# Side-chain swaps in a nanobody against ribosome-binding factor A

The starting design is a nanobody modelled against ribosome-binding factor A from Myxococcota. All structures and changes in binding described here come from computation, with nothing measured at the bench. Residues are numbered sequentially along each chain, without an antibody numbering scheme.

Target: MSEGRRARRVAELLRMHVTQLIARELGDPSLDALVITTVDVPDDLSIARIGVRLMVGDDDDKARKRSLRSLHRASGRLRRMLAPRLELRRVPELSFSYDTGHDAERRVEELLEEIHAESPED

Starting design: QVQLVESGGGLVQAGGSLRLSCVVSGSIPSNPFMGWYRQAPGKQRELVAAITARGTTTYVDSVKGRFTISKDNAKKTVYLQMNSLKPEDTADYFCNLGDMDTDDIDVWGQGTQVTVSS

Modelled complex:
């Protein structure tokens, strides 16, 4: 638990730098409305799992797939731009996924209510 | 033993400026992380600005263009210049010193309150 302090700092820095790089350096219109919602980095700094979401406009499957494809194509370039900014010996691999957390959070609430109704004493 | 002492907080009107200082006593690691965080009531603590050993800076979007982090290595001091302050900047501000290479150092100050009146 306490061993995650460096991973926390790296995750925080990644969130801020990747946000800026997407906005200013990639020049890809499919990423214009994209925001980073989560960054998870394991203690060995091997990978950064980055959740993204489109905040404005239509958020349909085509738009989601287009934005993820663009990010996956740009991941090597993003890592090269991140290296001097993080000042780490090795930059984590970048893994992007679409964050359906709002929908998933509501579904989790629905499931918990169903479980509570079946086992109310728990 | 490393300690951090923040200063420079206070009450200011919207549109005003404050300069926060964080003085480090003790040894600073060779690859330091130095960051300013803030925590508003009922909110999680968030990183506002960070500066690395080589002086690379980064900022959360909500303060970009208004806040500037800097350091003076000779004085072992990290600054946060806060311009064009808004009521939503109201929070406790904390200085953090860490090590980018290890988990051995993670030191926090006690914080300094910034209150921005509308």
């Amino acid at each position: 638990m306490s061993e995650g302090r460096r991973a926390r700092r790296v995750a925080e820095l990644l969130r801020m730098h990747v946000t800026q790089l997407i906005a200013r350096e990639l020049g890809d219109p499919s990423l214009d409305a994209l925001v980073i919602t989560t960054v998870d980095v394991p203690d060995d700094l091997s990978i950064a799992r980055i959740g993204v979401r489109l905040m404005v406009g239509d958020d349909d499957d085509k738009a989601r797939k287009r934005s993820l494809r663009s990010l996956h194509r740009a991941s090597g370039r993003l890592r090269r731009m991140l290296a001097p900014r993080l000042e780490l010996r090795r930059v984590p691999e970048l893994s992007f996924s679409y964050d359906t957390g709002h929908d998933a959070e509501r579904r989790v609430e629905e499931l918990l209510e169903e479980i509570h109704a079946e086992s109310p004493e728990d | 033993q490393v300690q951090l002492v923040e200063s420079g907080g206070g009450l200011v009107q919207a549109g005003g400026s404050l300069r926060l200082s964080c003085v480090v006593s003790g040894s600073i690691p060779s690859n330091p992380f130095m960051g300013w965080y803030r925590q508003a009531p009922g909110k999680q603590r968030e990183l506002v600005a960070a500066i690395t050993a080589r002086g690379t800076t980064t900022y959360v979007d909500s303060v970009k263009g208004r806040f500037t982090i800097s350091k003076d290595n000779a004085k072992k001091t990290v600054y946060l210049q806060m311009n064009s302050l808004k009521p939503e900047d109201t929070a406790d501000y904390f200085c953090n010193l860490g090590d980018m290479d290890t988990d051995d150092i993670d030191v926090w100050g006690q914080g300094t309150q910034v209150t921005v009146s509308s």

The nanobody lies along a helical stretch of the target. Its CDR3 faces the target's Arg5, Arg6, Arg8 and Arg9, with binder Asp106 forming salt bridges to all but Arg6. Binder Phe33, Tyr37, Leu47 and Thr58 cover the target from Arg9 to His17, while CDR2 gathers around Glu87 in a target loop. This is the first working design, against which variants are compared until one replaces it.

1. Following the swap of threonine 52 to leucine in CDR2, the nanobody is predicted to bind more strongly. Threonine touches and hydrogen-bonds to target Glu87. Leucine gives up the bond but also reaches target Leu13 and Leu86, and binder Thr56 and Thr58 gain contacts nearby. Covering this hydrophobic patch probably outweighs the lost bond. Leu52 enters the working design.

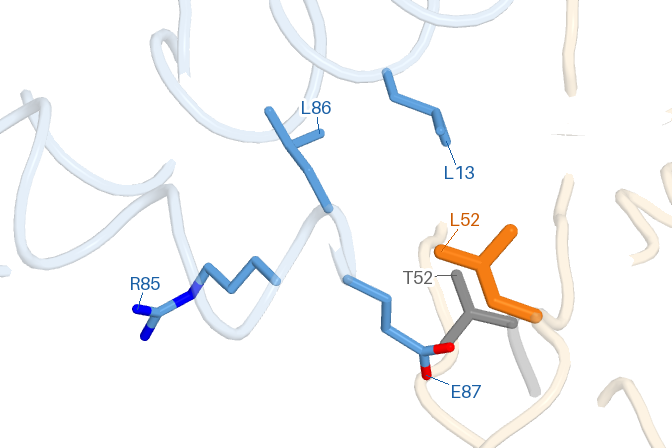
Threonine 52 to leucine near target Leu13, Leu86 and Glu87, with the old side chain gray, the new one orange and target residues blue. These views use one predicted model apiece and draw its polar contacts as dashes; only those that persist from model to model count as bonds in the text.

2. With arginine 54 changed to histidine in CDR2, computed affinity matches the working design. Both residues rest against target Glu87 and bond to it through the backbone, which a side-chain swap can preserve. Histidine adds another hydrogen bond to no evident benefit, and Arg54 stays.

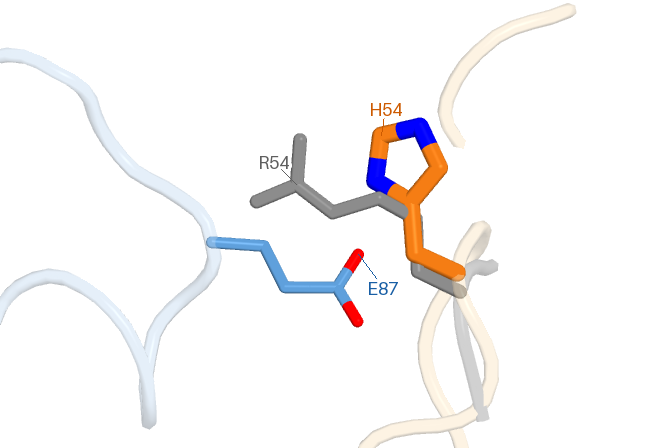
Arginine 54 to histidine beside target Glu87.

3. The glycine 98 to serine variant, in CDR3, is expected to bind on par with the working design. Glycine only grazes target Arg9, whereas serine hydrogen-bonds to it. Binder Tyr37 shifts its bond from target Arg8 to Arg9, but binder Asp99 loses its backbone bond to Arg9 and Met100 leaves target Leu13. Gains and losses appear to cancel, and Gly98 remains.

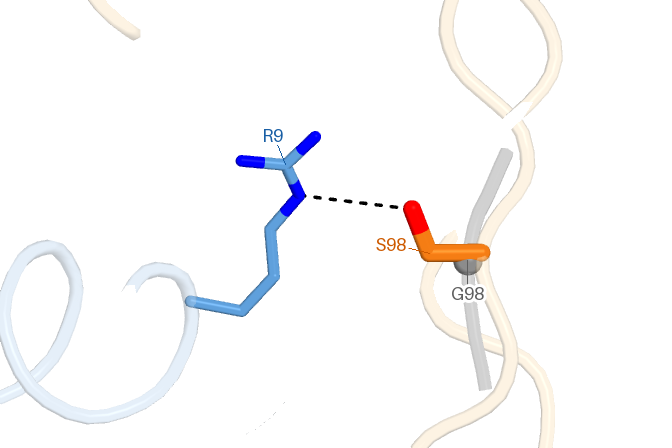
Glycine 98 to serine beside target Arg9.

4. After phenylalanine 33 to tryptophan in CDR1, the target is predicted to be bound about as well as before. Either ring lies against target Arg9 and Leu13. With the larger one, binder Leu52 and Met100 lose contact with that leucine, which may offset new hydrogen bonds elsewhere. Phe33 is retained.

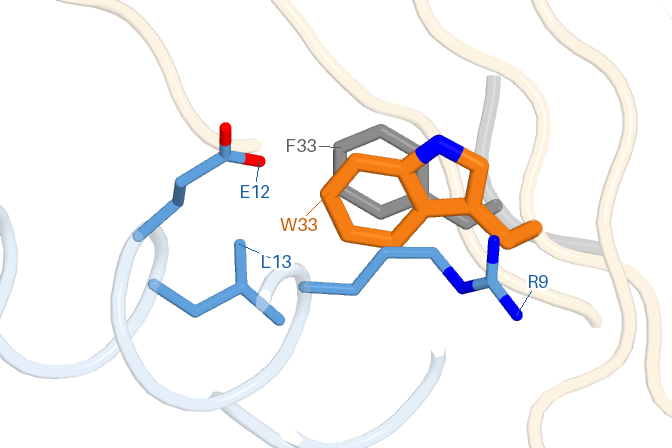
Phenylalanine 33 to tryptophan near target Arg9, Glu12 and Leu13.

5. Following glycine 98 to leucine, aspartate 101 to serine and threonine 102 to serine, all in CDR3, predicted binding is about as strong as before. Leu98 settles against target Arg5, Arg6 and Arg9, whose long stems offer nonpolar surface. Position 101 remains marginal, while binder residues 99 and 102 lose their backbone bonds to Arg9. The loop seems to trade one set of contacts for another, and no swap is kept.

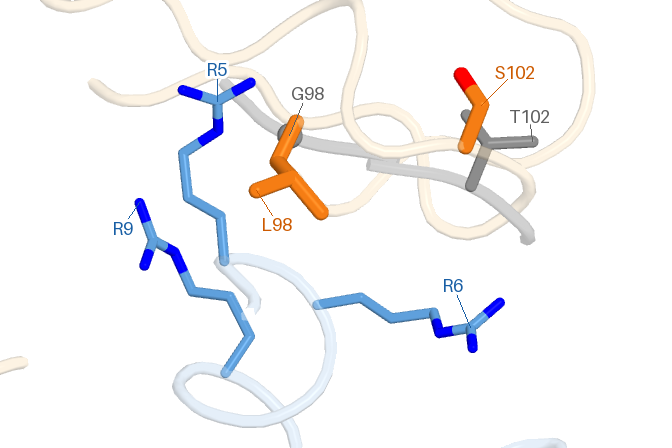
Glycine 98 to leucine and threonine 102 to serine near target Arg5, Arg6 and Arg9.

6. With glycine 98 to leucine and threonine 102 to leucine, modelled affinity is level with the working design. Leu98 meets the same three target arginines, and Leu102, like serine, finds no lasting partner. Binder Tyr37 and Asn96 bond to target Arg9, as in the previous variant, perhaps making up for the lost backbone bonds. The working design is unchanged.

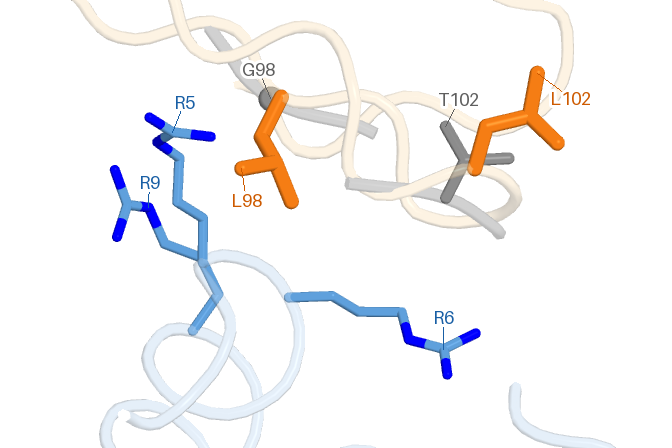
Glycine 98 to leucine and threonine 102 to leucine near target Arg5, Arg6 and Arg9.

7. The variant combining arginine 54 to aspartate, aspartate 99 to asparagine and aspartate 103 to threonine is expected to bind far more weakly. In the working design, these positions bond to target Glu87, Arg9 and the backbone of Arg5 and Arg6, respectively. The variant cannot be placed reliably, so its contacts are unknown. An acid beside Glu87 and two fewer acids facing the arginines are plausible causes, but cannot be separated. All three swaps are dropped.

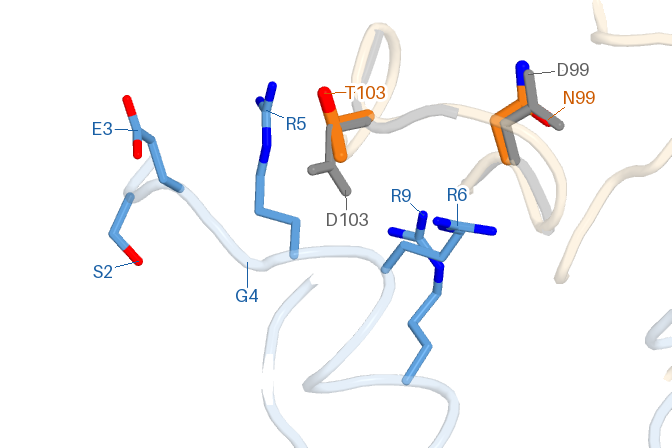
Aspartate 103 to threonine and aspartate 99 to asparagine near target Arg5, Arg6 and Arg9.

8. After threonine 56 to aspartate in CDR2, the target is predicted to be bound as well as by the working design. Threonine touches target Arg85 and Glu87 and hydrogen-bonds to the latter. Aspartate abandons Glu87 for a salt bridge with Arg85, and binder Thr57 adds a backbone bond to that arginine. The exchange looks even, so Thr56 stays.

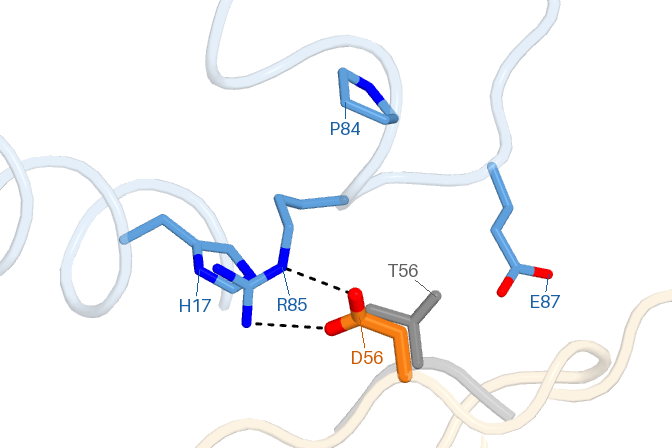
Threonine 56 to aspartate near target Arg85 and Glu87.

9. Following leucine 52 to tyrosine, tyrosine 59 to glutamate and glycine 98 to aspartate, the nanobody is predicted to bind much more weakly. Tyr52 keeps leucine's partners and bonds to target His17, Glu59 keeps the backbone bond to target Gln20, and Asp98 forms a salt bridge with target Arg9. Binder Thr58 does lose its hold on target Leu13 and its bond to His17, possibly through crowding by the ring, but the contacts hardly explain so large a fall. None of the swaps is kept.

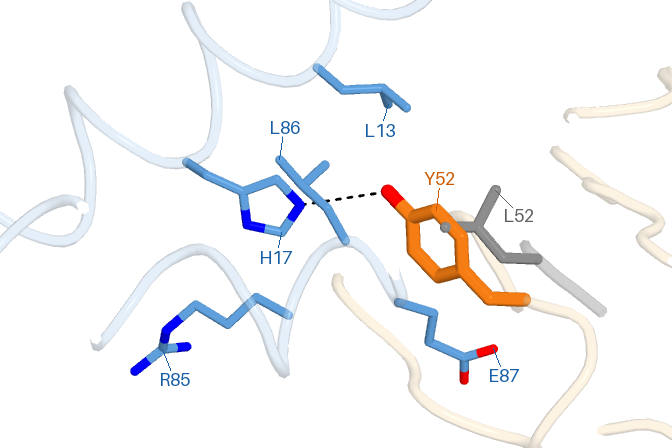
Leucine 52 to tyrosine near target Leu13, His17, Leu86 and Glu87.

10. With alanine 50 changed to valine in CDR2, computed affinity is essentially unchanged. Valine makes real contact with target Leu13, which alanine only brushes. Other binder residues already cover that leucine, so a little more may add little. Ala50 remains.

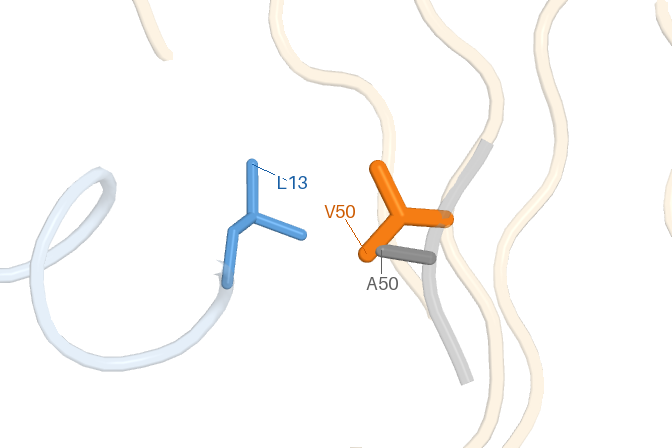
Alanine 50 to valine beside target Leu13.

11. The variant with asparagine 31 to histidine in CDR1 and alanine 53 to leucine in CDR2 is expected to bind more strongly. In the working design Asn31 scarcely reaches target Glu87, whereas histidine hydrogen-bonds to its backbone. Position 53 keeps its own backbone bond to Glu87. The new bond may help, though neither swap is tested alone. Both join the working design.

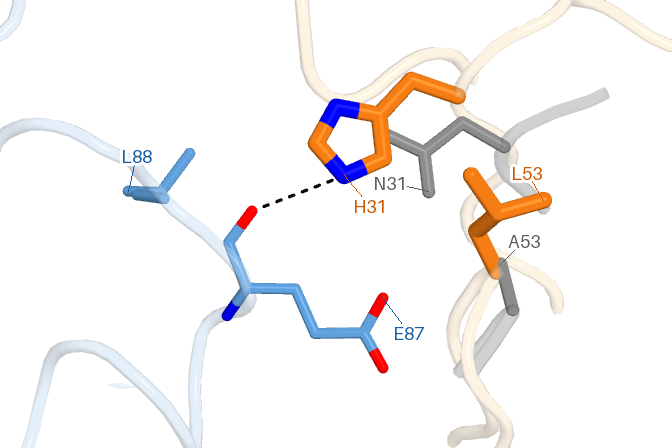
Asparagine 31 to histidine and alanine 53 to leucine near target Glu87 and Leu88.

12. After threonine 56 to valine and aspartate 99 to tyrosine, the target is expected to be bound far worse. Val56 still touches target Arg85 and Glu87 but makes no hydrogen bonds, and Tyr99 preserves the backbone bond to target Arg9. Since Asp56 also lost the Glu87 bonds without penalty, suspicion falls on removing an acid near the arginines. Asp56 had a compensating salt bridge, however, so the cause remains open. Neither swap is kept.

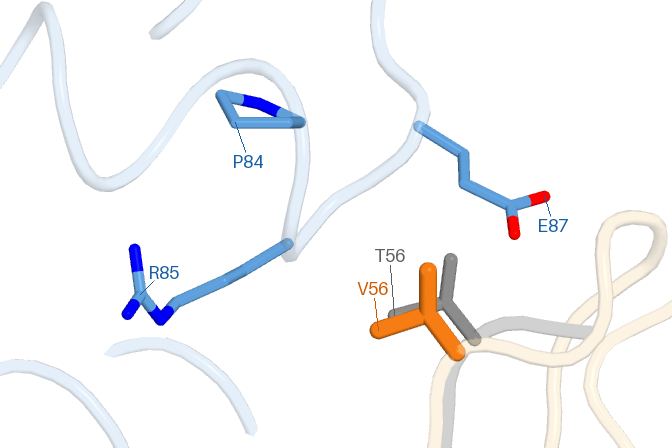
Threonine 56 to valine near target Pro84, Arg85 and Glu87.

13. Following glycine 55 to alanine, threonine 57 to proline and threonine 58 to valine, all in CDR2, predicted binding is stronger. Where glycine barely reaches the target, Ala55 lies against its Arg85 and Glu87 and makes a backbone bond to Glu87, roles that binder Thr56 gives up. Val58 stays on target Met16 and His17, losing the His17 bond and the Leu13 contact. Binder His31 now bonds to the Glu87 side chain. Pro57 has no steady partner, but proline and alanine both restrict the backbone and may stiffen the loop. All three are carried forward, with the credit undivided.

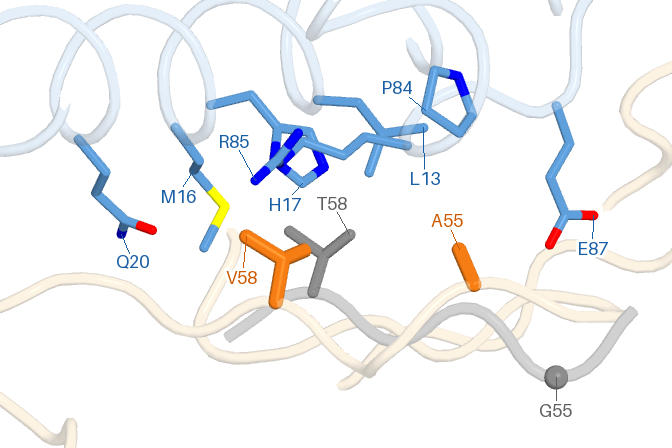
Threonine 58 to valine and glycine 55 to alanine near target Met16, His17, Arg85 and Glu87.

14. With isoleucine 105 changed to threonine in CDR3, modelled affinity matches the working design. The backbone bond from this position to target Arg9 fades to a glancing contact, apparently at little cost, perhaps because that arginine has several other partners. Ile105 stays.

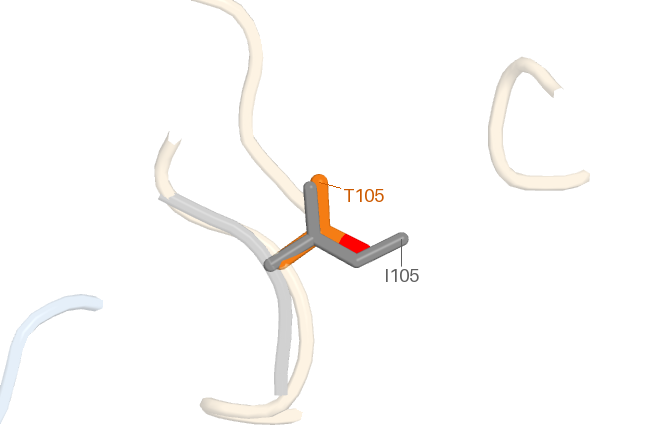
Isoleucine 105 to threonine, with no target residue near enough to be drawn.

15. The aspartate 106 to leucine variant, in CDR3, is expected to bind more weakly. Leucine still rests on target Arg5 but cannot replace the salt bridges to Arg5, Arg8 and Arg9. As a lone swap, this is the clearest evidence that negative charge suits the arginine cluster. Asp106 is retained.

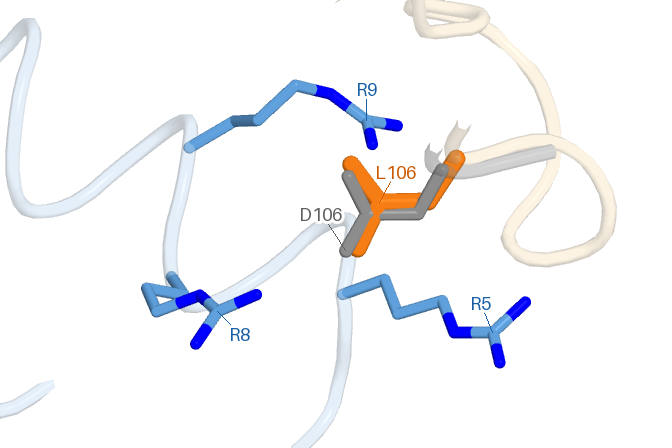
Aspartate 106 to leucine near target Arg5, Arg8 and Arg9.

16. After leucine 52 to phenylalanine and threonine 102 to aspartate, the target is predicted to be bound worse. Phe52 keeps target Leu13 but loses Leu86 and Glu87, and binder Leu53 loses its bond to Glu87. Binder residues 99 and 102 both lose their bonds to target Arg9. Earlier variants tolerated that loss, which points tentatively to a poorly fitting ring. Both swaps are dropped.

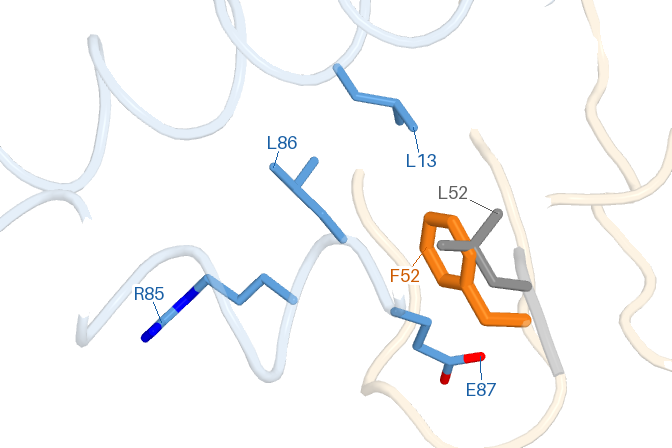
Leucine 52 to phenylalanine near target Leu13, Leu86 and Glu87.

The best design is variant 13, which carries His31, Leu52, Leu53, Ala55, Pro57 and Val58. Its interface is modelled with confidence, and it is predicted to bind far better than the start.

Final design: QVQLVESGGGLVQAGGSLRLSCVVSGSIPSHPFMGWYRQAPGKQRELVAAILLRATPVYVDSVKGRFTISKDNAKKTVYLQMNSLKPEDTADYFCNLGDMDTDDIDVWGQGTQVTVSS

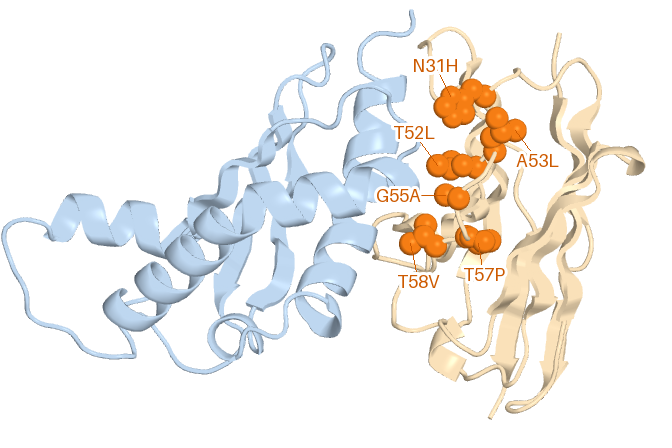
The final complex, with the target pale blue, the binder pale orange and side chains that differ from the start as orange spheres.

Against this target, the predictions favor a binder that pairs an acidic CDR3 with a close-fitting CDR2. Binder Asp106 should keep its charge opposite target Arg5, Arg8 and Arg9, and Asp99 is safest left alone, since both variants replacing it fare much worse, albeit alongside other swaps. Over the target's hydrophobic patch, the favored residue is leucine at binder position 52, with Phe33, Leu47 and Val58 covering target Leu13 and Met16. Target Glu87 is best surrounded by hydrogen bonds from binder His31 and the backbone of residues 53 to 55, in a loop carrying Ala55 and Pro57. Extra bulk at binder positions 33, 50 and 98 brings no predicted gain. The changes to avoid are loss of the acid at 106 and, less certainly, aromatic rings at 52 or an acid at 54.